# Side-chain swaps in a minibinder for phenol hydroxylase

The starting design was an 82-residue helical minibinder, modelled against phenol hydroxylase from Actinomycetes. Its first helix lay across strands and loops of the target, with the second and third helices adding contacts of their own.

The starting binder: SSESEIQRIFGDLTVDAISLFYDAKAKSKDGKVSEAEAKAIFDKVLQEYYDELKKLSKKDAALFKRLMDTYLKHLPIYFPLN

The target, possibly one domain of the enzyme: MSVRAIGEYKFPSRSRAELYGDDQLVHVWWRDNTFLAAAATFRVPTAMPFGEFVSTVVEPWAASDPDFEPGSERDWFVDDIPLRVRADASLSELGIGHKHTVSFQVG

On the first helix, binder Asp16 formed a salt bridge with target Arg14. On the second, binder Glu48 and Tyr49 rested against target Phe11. The third helix met the target loop running from Phe35 to Ala38. Plausible as they may seem, the structures and binding effects described here were all computed, and none was measured.

Each variant was compared with the parent sequence, meaning the best design up to that point.

## 1. Tyrosine in place of Gly11

With tyrosine in place of Gly11, on the binder's first helix, the variant ranked about the same, and the swap was not kept. Glycine had only grazed target Thr41, whereas tyrosine reached target Val3 and His27 and hydrogen-bonded to the histidine. These added contacts brought no predicted advantage.

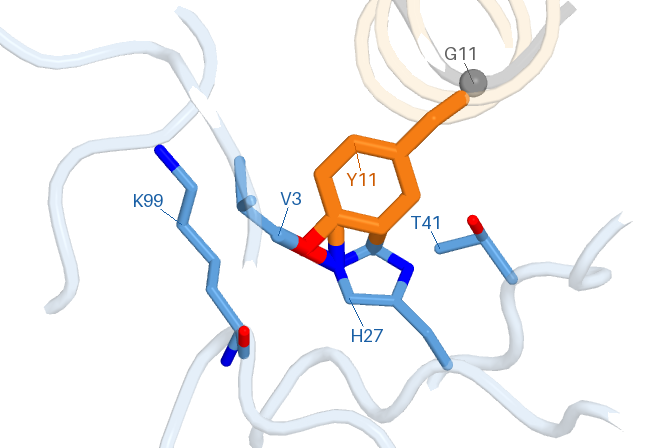
Tyrosine (orange) in place of Gly11 (gray), with target Val3, His27, Thr41 and Lys99 in blue. Throughout, dashed lines are the polar contacts of just the one model drawn; only those that persist from model to model count as bonds in the text.

## 2. Phenylalanine in place of Ile9

Phenylalanine in place of Ile9, also on the first helix, ranked far better and entered the parent sequence. Isoleucine had made no lasting contact, and the new ring only brushed target Ile6. The binder shifted, however, bringing its Glu3 and Ser4 onto target Trp29 while its Thr14 lost a hydrogen bond to target Thr41. The larger side chain may have favored a different seating, since its own contact hardly explained so large a gain.

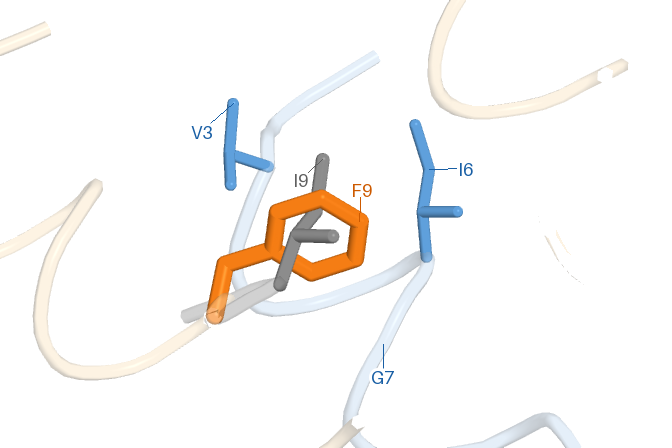
Phenylalanine in place of Ile9, with the old binder overlaid on the new pose beside target Val3, Ile6 and Gly7.

## 3. Alanine in place of Val15

Alanine in place of Val15 came out ahead in the prediction and was carried forward. From the first helix, valine had pressed against target Ser15, Leu25 and Lys99, which alanine touched only lightly. The pose moved again: binder Arg8 traded its salt bridge with target Asp80 for one with Asp79, and gained a hydrogen bond to the backbone of target Lys99. The backbone of binder Asp12 also bonded to target His27. Removing bulk perhaps let the helix settle where these polar groups could pair.

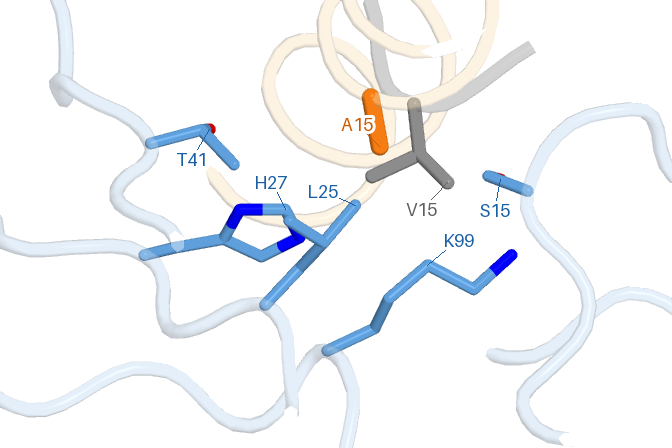
Alanine in place of Val15, among target Ser15, Leu25, His27, Thr41 and Lys99.

## 4. Threonine in place of Gly11

Threonine in place of Gly11 left the ranking essentially unchanged, so glycine stayed. Threonine leaned on target His27, which glycine had merely skimmed, and binder Asp12 gained a salt bridge with target Lys99. Meanwhile, binder Glu3 and Ser4 came away from target Trp29. Gains in the middle of the helix may have been offset by losses at its start.

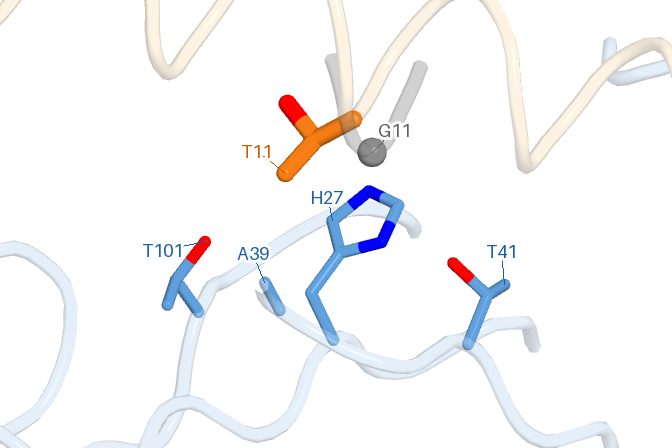
Threonine in place of Gly11, with target His27, Ala39, Thr41 and Thr101.

## 5. Glycine in place of Tyr49

On the second helix, glycine in place of Tyr49 ranked better, and this variant became the parent sequence. The tyrosine had by then lost its steady contact with the target, and glycine scarcely reached target Phe11. The gains appeared elsewhere: binder Phe9 now lay against target Ile6 and Gly7, and binder Ile6 against target Val3. Glycine usually destabilizes a helix, but removing the ring may have made room for this neighboring packing.

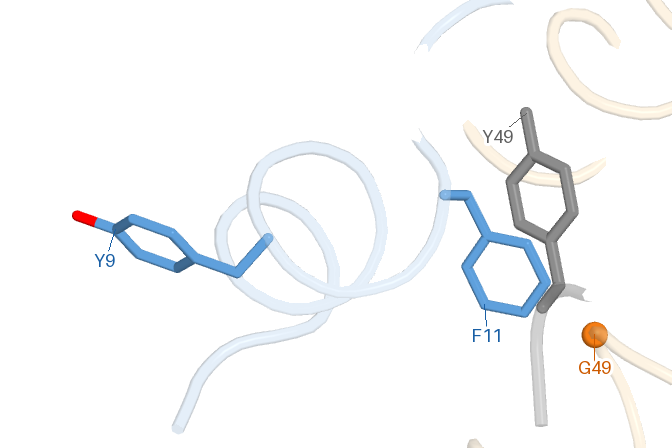
Glycine in place of Tyr49, near target Tyr9 and Phe11.

## 6. Tyrosine in place of Gly11, on the current parent

In this changed setting, tyrosine in place of Gly11 came out level with the parent sequence and was set aside. Unlike glycine, it sat firmly against target His27 and Ala39, hydrogen-bonding to the alanine's backbone. As with threonine, though, binder Glu3 and Ser4 left target Trp29, which suggested a similar trade.

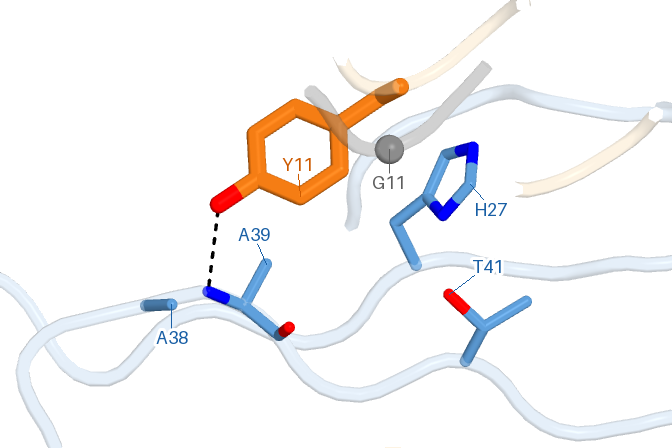
Tyrosine in place of Gly11, with target His27, Ala38, Ala39 and Thr41.

## 7. Asparagine in place of Tyr78

Asparagine in place of Tyr78, on the third helix, ranked far worse, and tyrosine was retained. The ring had nestled among target Leu36, Ala38, Ala39, Ala40 and Trp61, and the residue had hydrogen-bonded to the Ala38 backbone. Asparagine kept the packing with Ala40, bonded to Trp61 and made a backbone-to-backbone hydrogen bond with target Thr41. Those bonds apparently could not replace a large ring in a mostly nonpolar pocket. Binder Gln7 and Arg8 lost hydrogen bonds too, so the disturbance extended to the first helix.

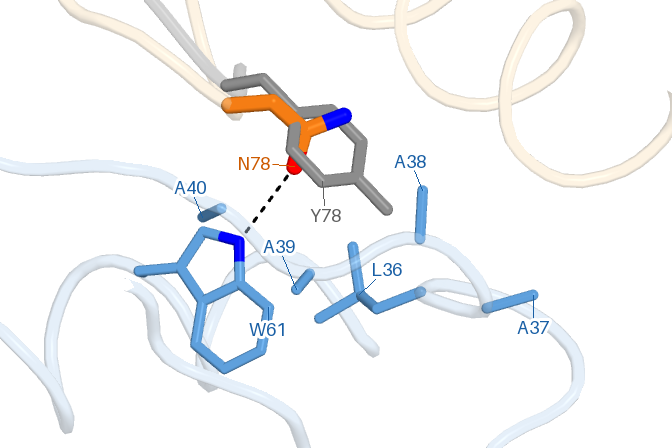
Asparagine in place of Tyr78, with target Leu36 through Ala40 and Trp61.

## 8. Lysine in place of Arg8

Lysine in place of Arg8, on the first helix, made little difference to the ranking and was not adopted. It preserved the hydrogen bond to the backbone of target Lys99 but lacked arginine's salt bridge with target Asp79. That bridge seemed dispensable, at least while the positive charge and the hydrogen bond remained.

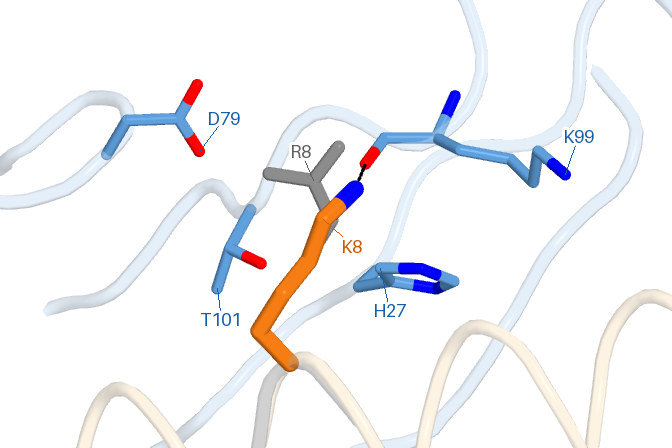
Lysine in place of Arg8, with target His27, Asp79, Lys99 and Thr101.

## 9. Aspartate in place of Glu3

The ranking held steady with aspartate in place of Glu3, and the parent sequence stood. Near the start of the first helix, either acid rested on target Trp29. Shortening the side chain by a carbon was tolerated, although binder Asp12 lost its backbone hydrogen bond to target His27.

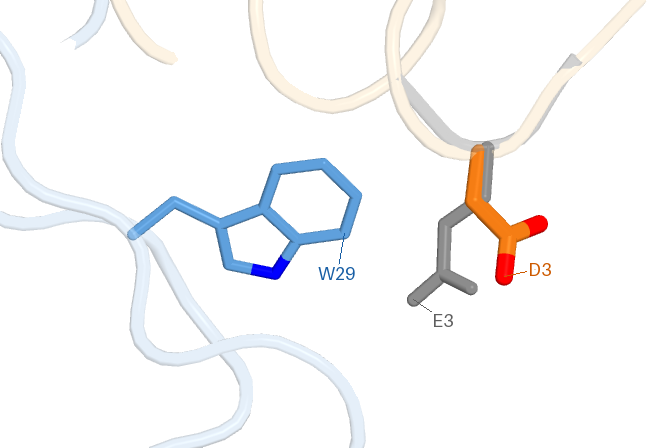
Aspartate in place of Glu3, beside target Trp29.

## 10. Tryptophan in place of Glu52

Tryptophan in place of Glu52, on the second helix, came out neither ahead nor behind and was dropped. Glutamate had contacted target Phe11, while the indole also covered target Ile6, Gly7 and Lys10. But binder Phe9 lost its contact with target Ile6, and binder Leu13 with target Phe11. Like charges drew together as well, including binder Arg8 and target Arg4. The big ring may largely have taken over surface that its neighbors already covered.

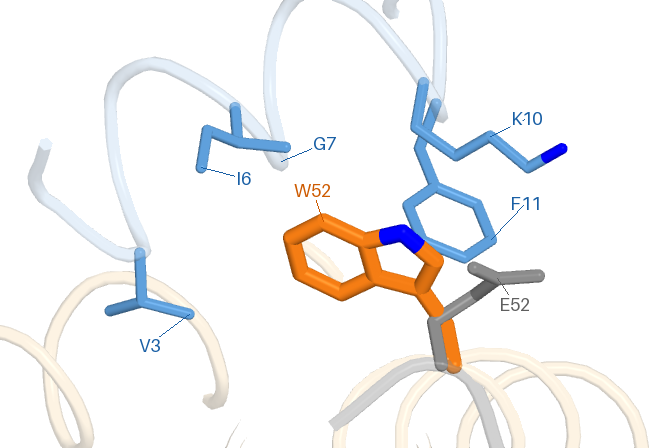
Tryptophan in place of Glu52, with target Val3, Ile6, Gly7, Lys10 and Phe11.

## 11. Phenylalanine in place of Glu5

Phenylalanine in place of Glu5 came out behind in the prediction, so glutamate remained. Early in the first helix, the glutamate had only just reached target Val3, whereas the ring lay against target Val3, Arg4 and Ile6. In exchange, binder Ile6 and Phe9 lost hold of target Val3, and binder Leu56 of target Met1. A likely reading was that the ring displaced packing that had suited this patch better.

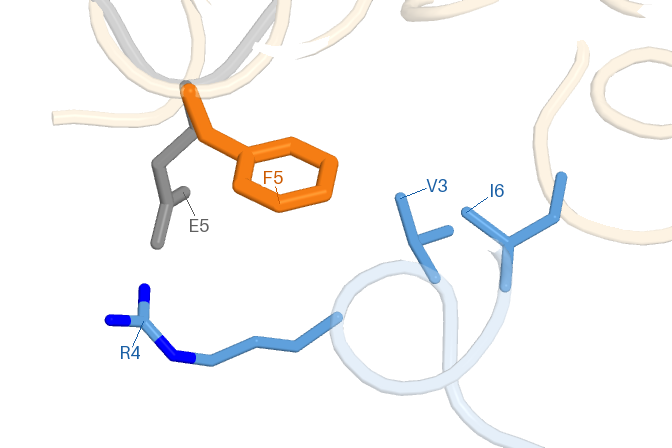
Phenylalanine in place of Glu5, with target Val3, Arg4 and Ile6.

## 12. Glutamate in place of Arg8

With glutamate in place of Arg8, the variant ranked worse and was discarded. Both the salt bridge to target Asp79 and the hydrogen bond to target Lys99 disappeared, leaving glutamate without a stable partner. Binder Asp12 also lost its hydrogen bonds to target His27. Since lysine had been tolerated, the site appeared to prefer a positive hydrogen-bond donor over an acid that target Asp79 could repel.

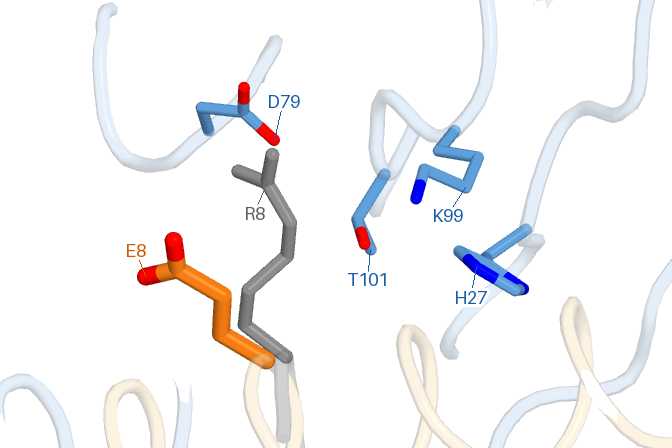
Glutamate in place of Arg8, with target His27, Asp79, Lys99 and Thr101.

## 13. Phenylalanine in place of Gln7

Phenylalanine in place of Gln7, on the first helix, ranked on a par with the parent sequence and was not kept. Glutamine had touched target Trp29 and hydrogen-bonded to the backbones of target Ala37 and Ala39, while the ring found no consistent contact. A new salt bridge between binder Asp12 and target Lys99 may have compensated in part, but the contacts did not fully explain the tie.

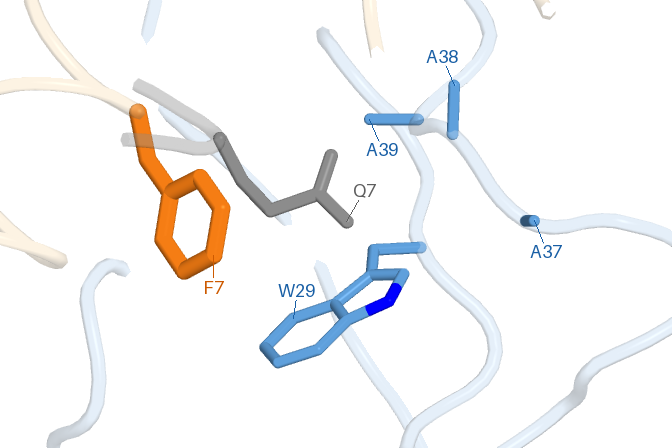
Phenylalanine in place of Gln7, with target Trp29, Ala37, Ala38 and Ala39.

## 14. Leucine in place of Tyr71

On the third helix, leucine in place of Tyr71 ranked much the same, and tyrosine stayed. Its glancing contacts with target Ala38 and Ala39 vanished with leucine, while binder Thr70 met target Ala38 and binder Glu52 paired with target Lys10. Position 71 seemed to have little to lose at the interface.

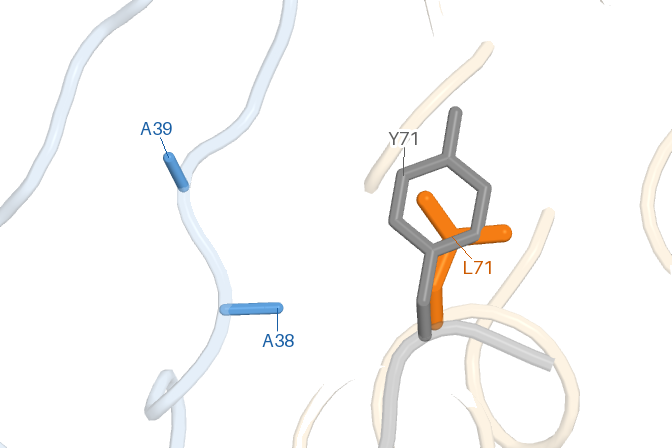
Leucine in place of Tyr71, near target Ala38 and Ala39.

## 15. Alanine in place of Ser4

Alanine in place of Ser4 came out roughly even, leaving the parent sequence unchanged. Like serine, it sat against target Trp29 from the first helix, but it had no hydroxyl to bond with target Asp80. That hydrogen bond probably contributed little, as often happens when water can satisfy the same groups.

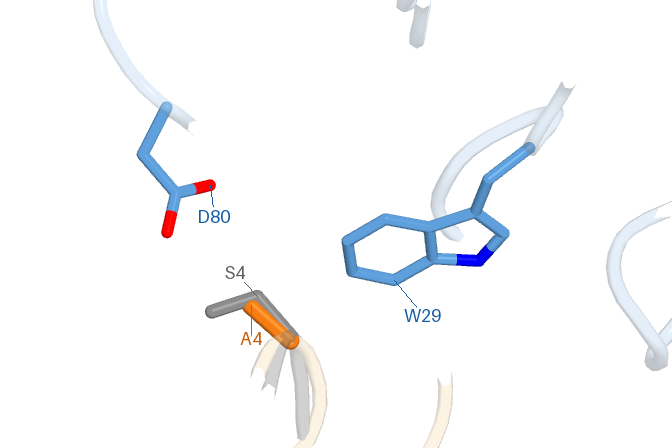
Alanine in place of Ser4, with target Trp29 and Asp80.

## 16. Phenylalanine in place of Tyr71

Phenylalanine in place of Tyr71 ranked no better or worse and was not carried forward. Tyrosine had brushed target Ala38 and Ala39, and phenylalanine brushed only Ala38. Together with the leucine variant, this suggested that neither the hydroxyl nor the aromatic ring was needed here.

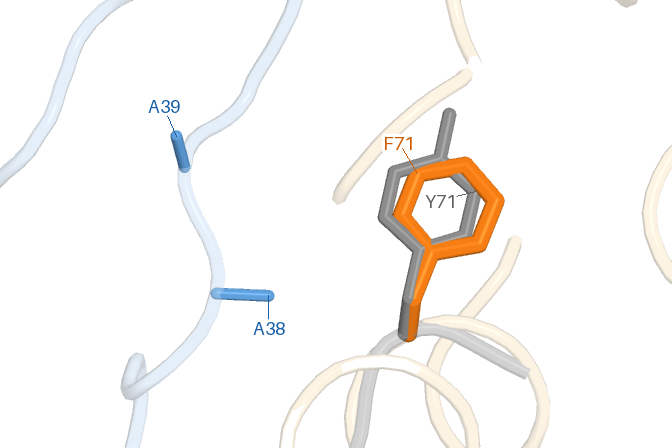
Phenylalanine in place of Tyr71, near target Ala38 and Ala39.

## The resulting design

The best design overall carried phenylalanine in place of Ile9, alanine in place of Val15 and glycine in place of Tyr49. It ranked far better than the start, and its interface was predicted with confidence.

Its sequence: SSESEIQRFFGDLTADAISLFYDAKAKSKDGKVSEAEAKAIFDKVLQEGYDELKKLSKKDAALFKRLMDTYLKHLPIYFPLN

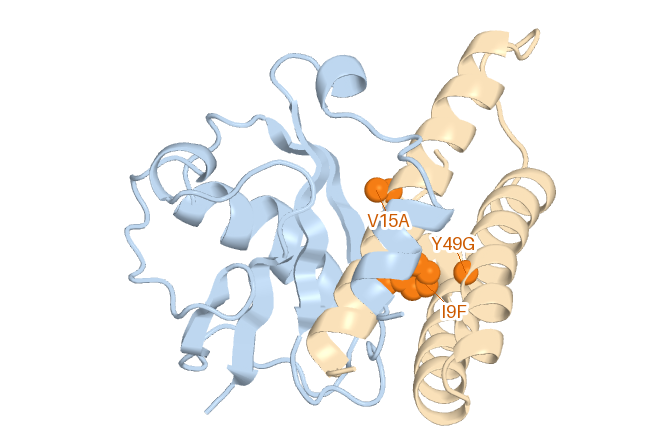
The final complex, with the target in pale blue, the binder in pale orange and the side chains that differ from the start as orange spheres.

## What this target wanted from a binder

The predictions favored a large aromatic side chain at binder position 78, where tyrosine filled the pocket by target Leu36 and Trp61, and phenylalanine at position 9, which ended up against target Val3, Ile6, Gly7 and Phe11. At position 8 they favored a positive hydrogen-bond donor, either arginine or lysine, near target Asp79 and the Lys99 backbone. Small residues were preferred at positions 15 and 49, probably because they let other contacts form. Binder Asp16 and Ser19 hydrogen-bonded to the target loop around Arg14, though no swap tested their importance.

Binder positions 3, 4, 7, 11, 52 and 71 tolerated the swaps tried without benefiting from them. The predictions argued against a small polar residue at 78, an acid at 8 and a bulky ring at 5. Above all, they favored side chains that suited the fit of the whole binder, because a residue could gain contacts of its own while its neighbors lost theirs.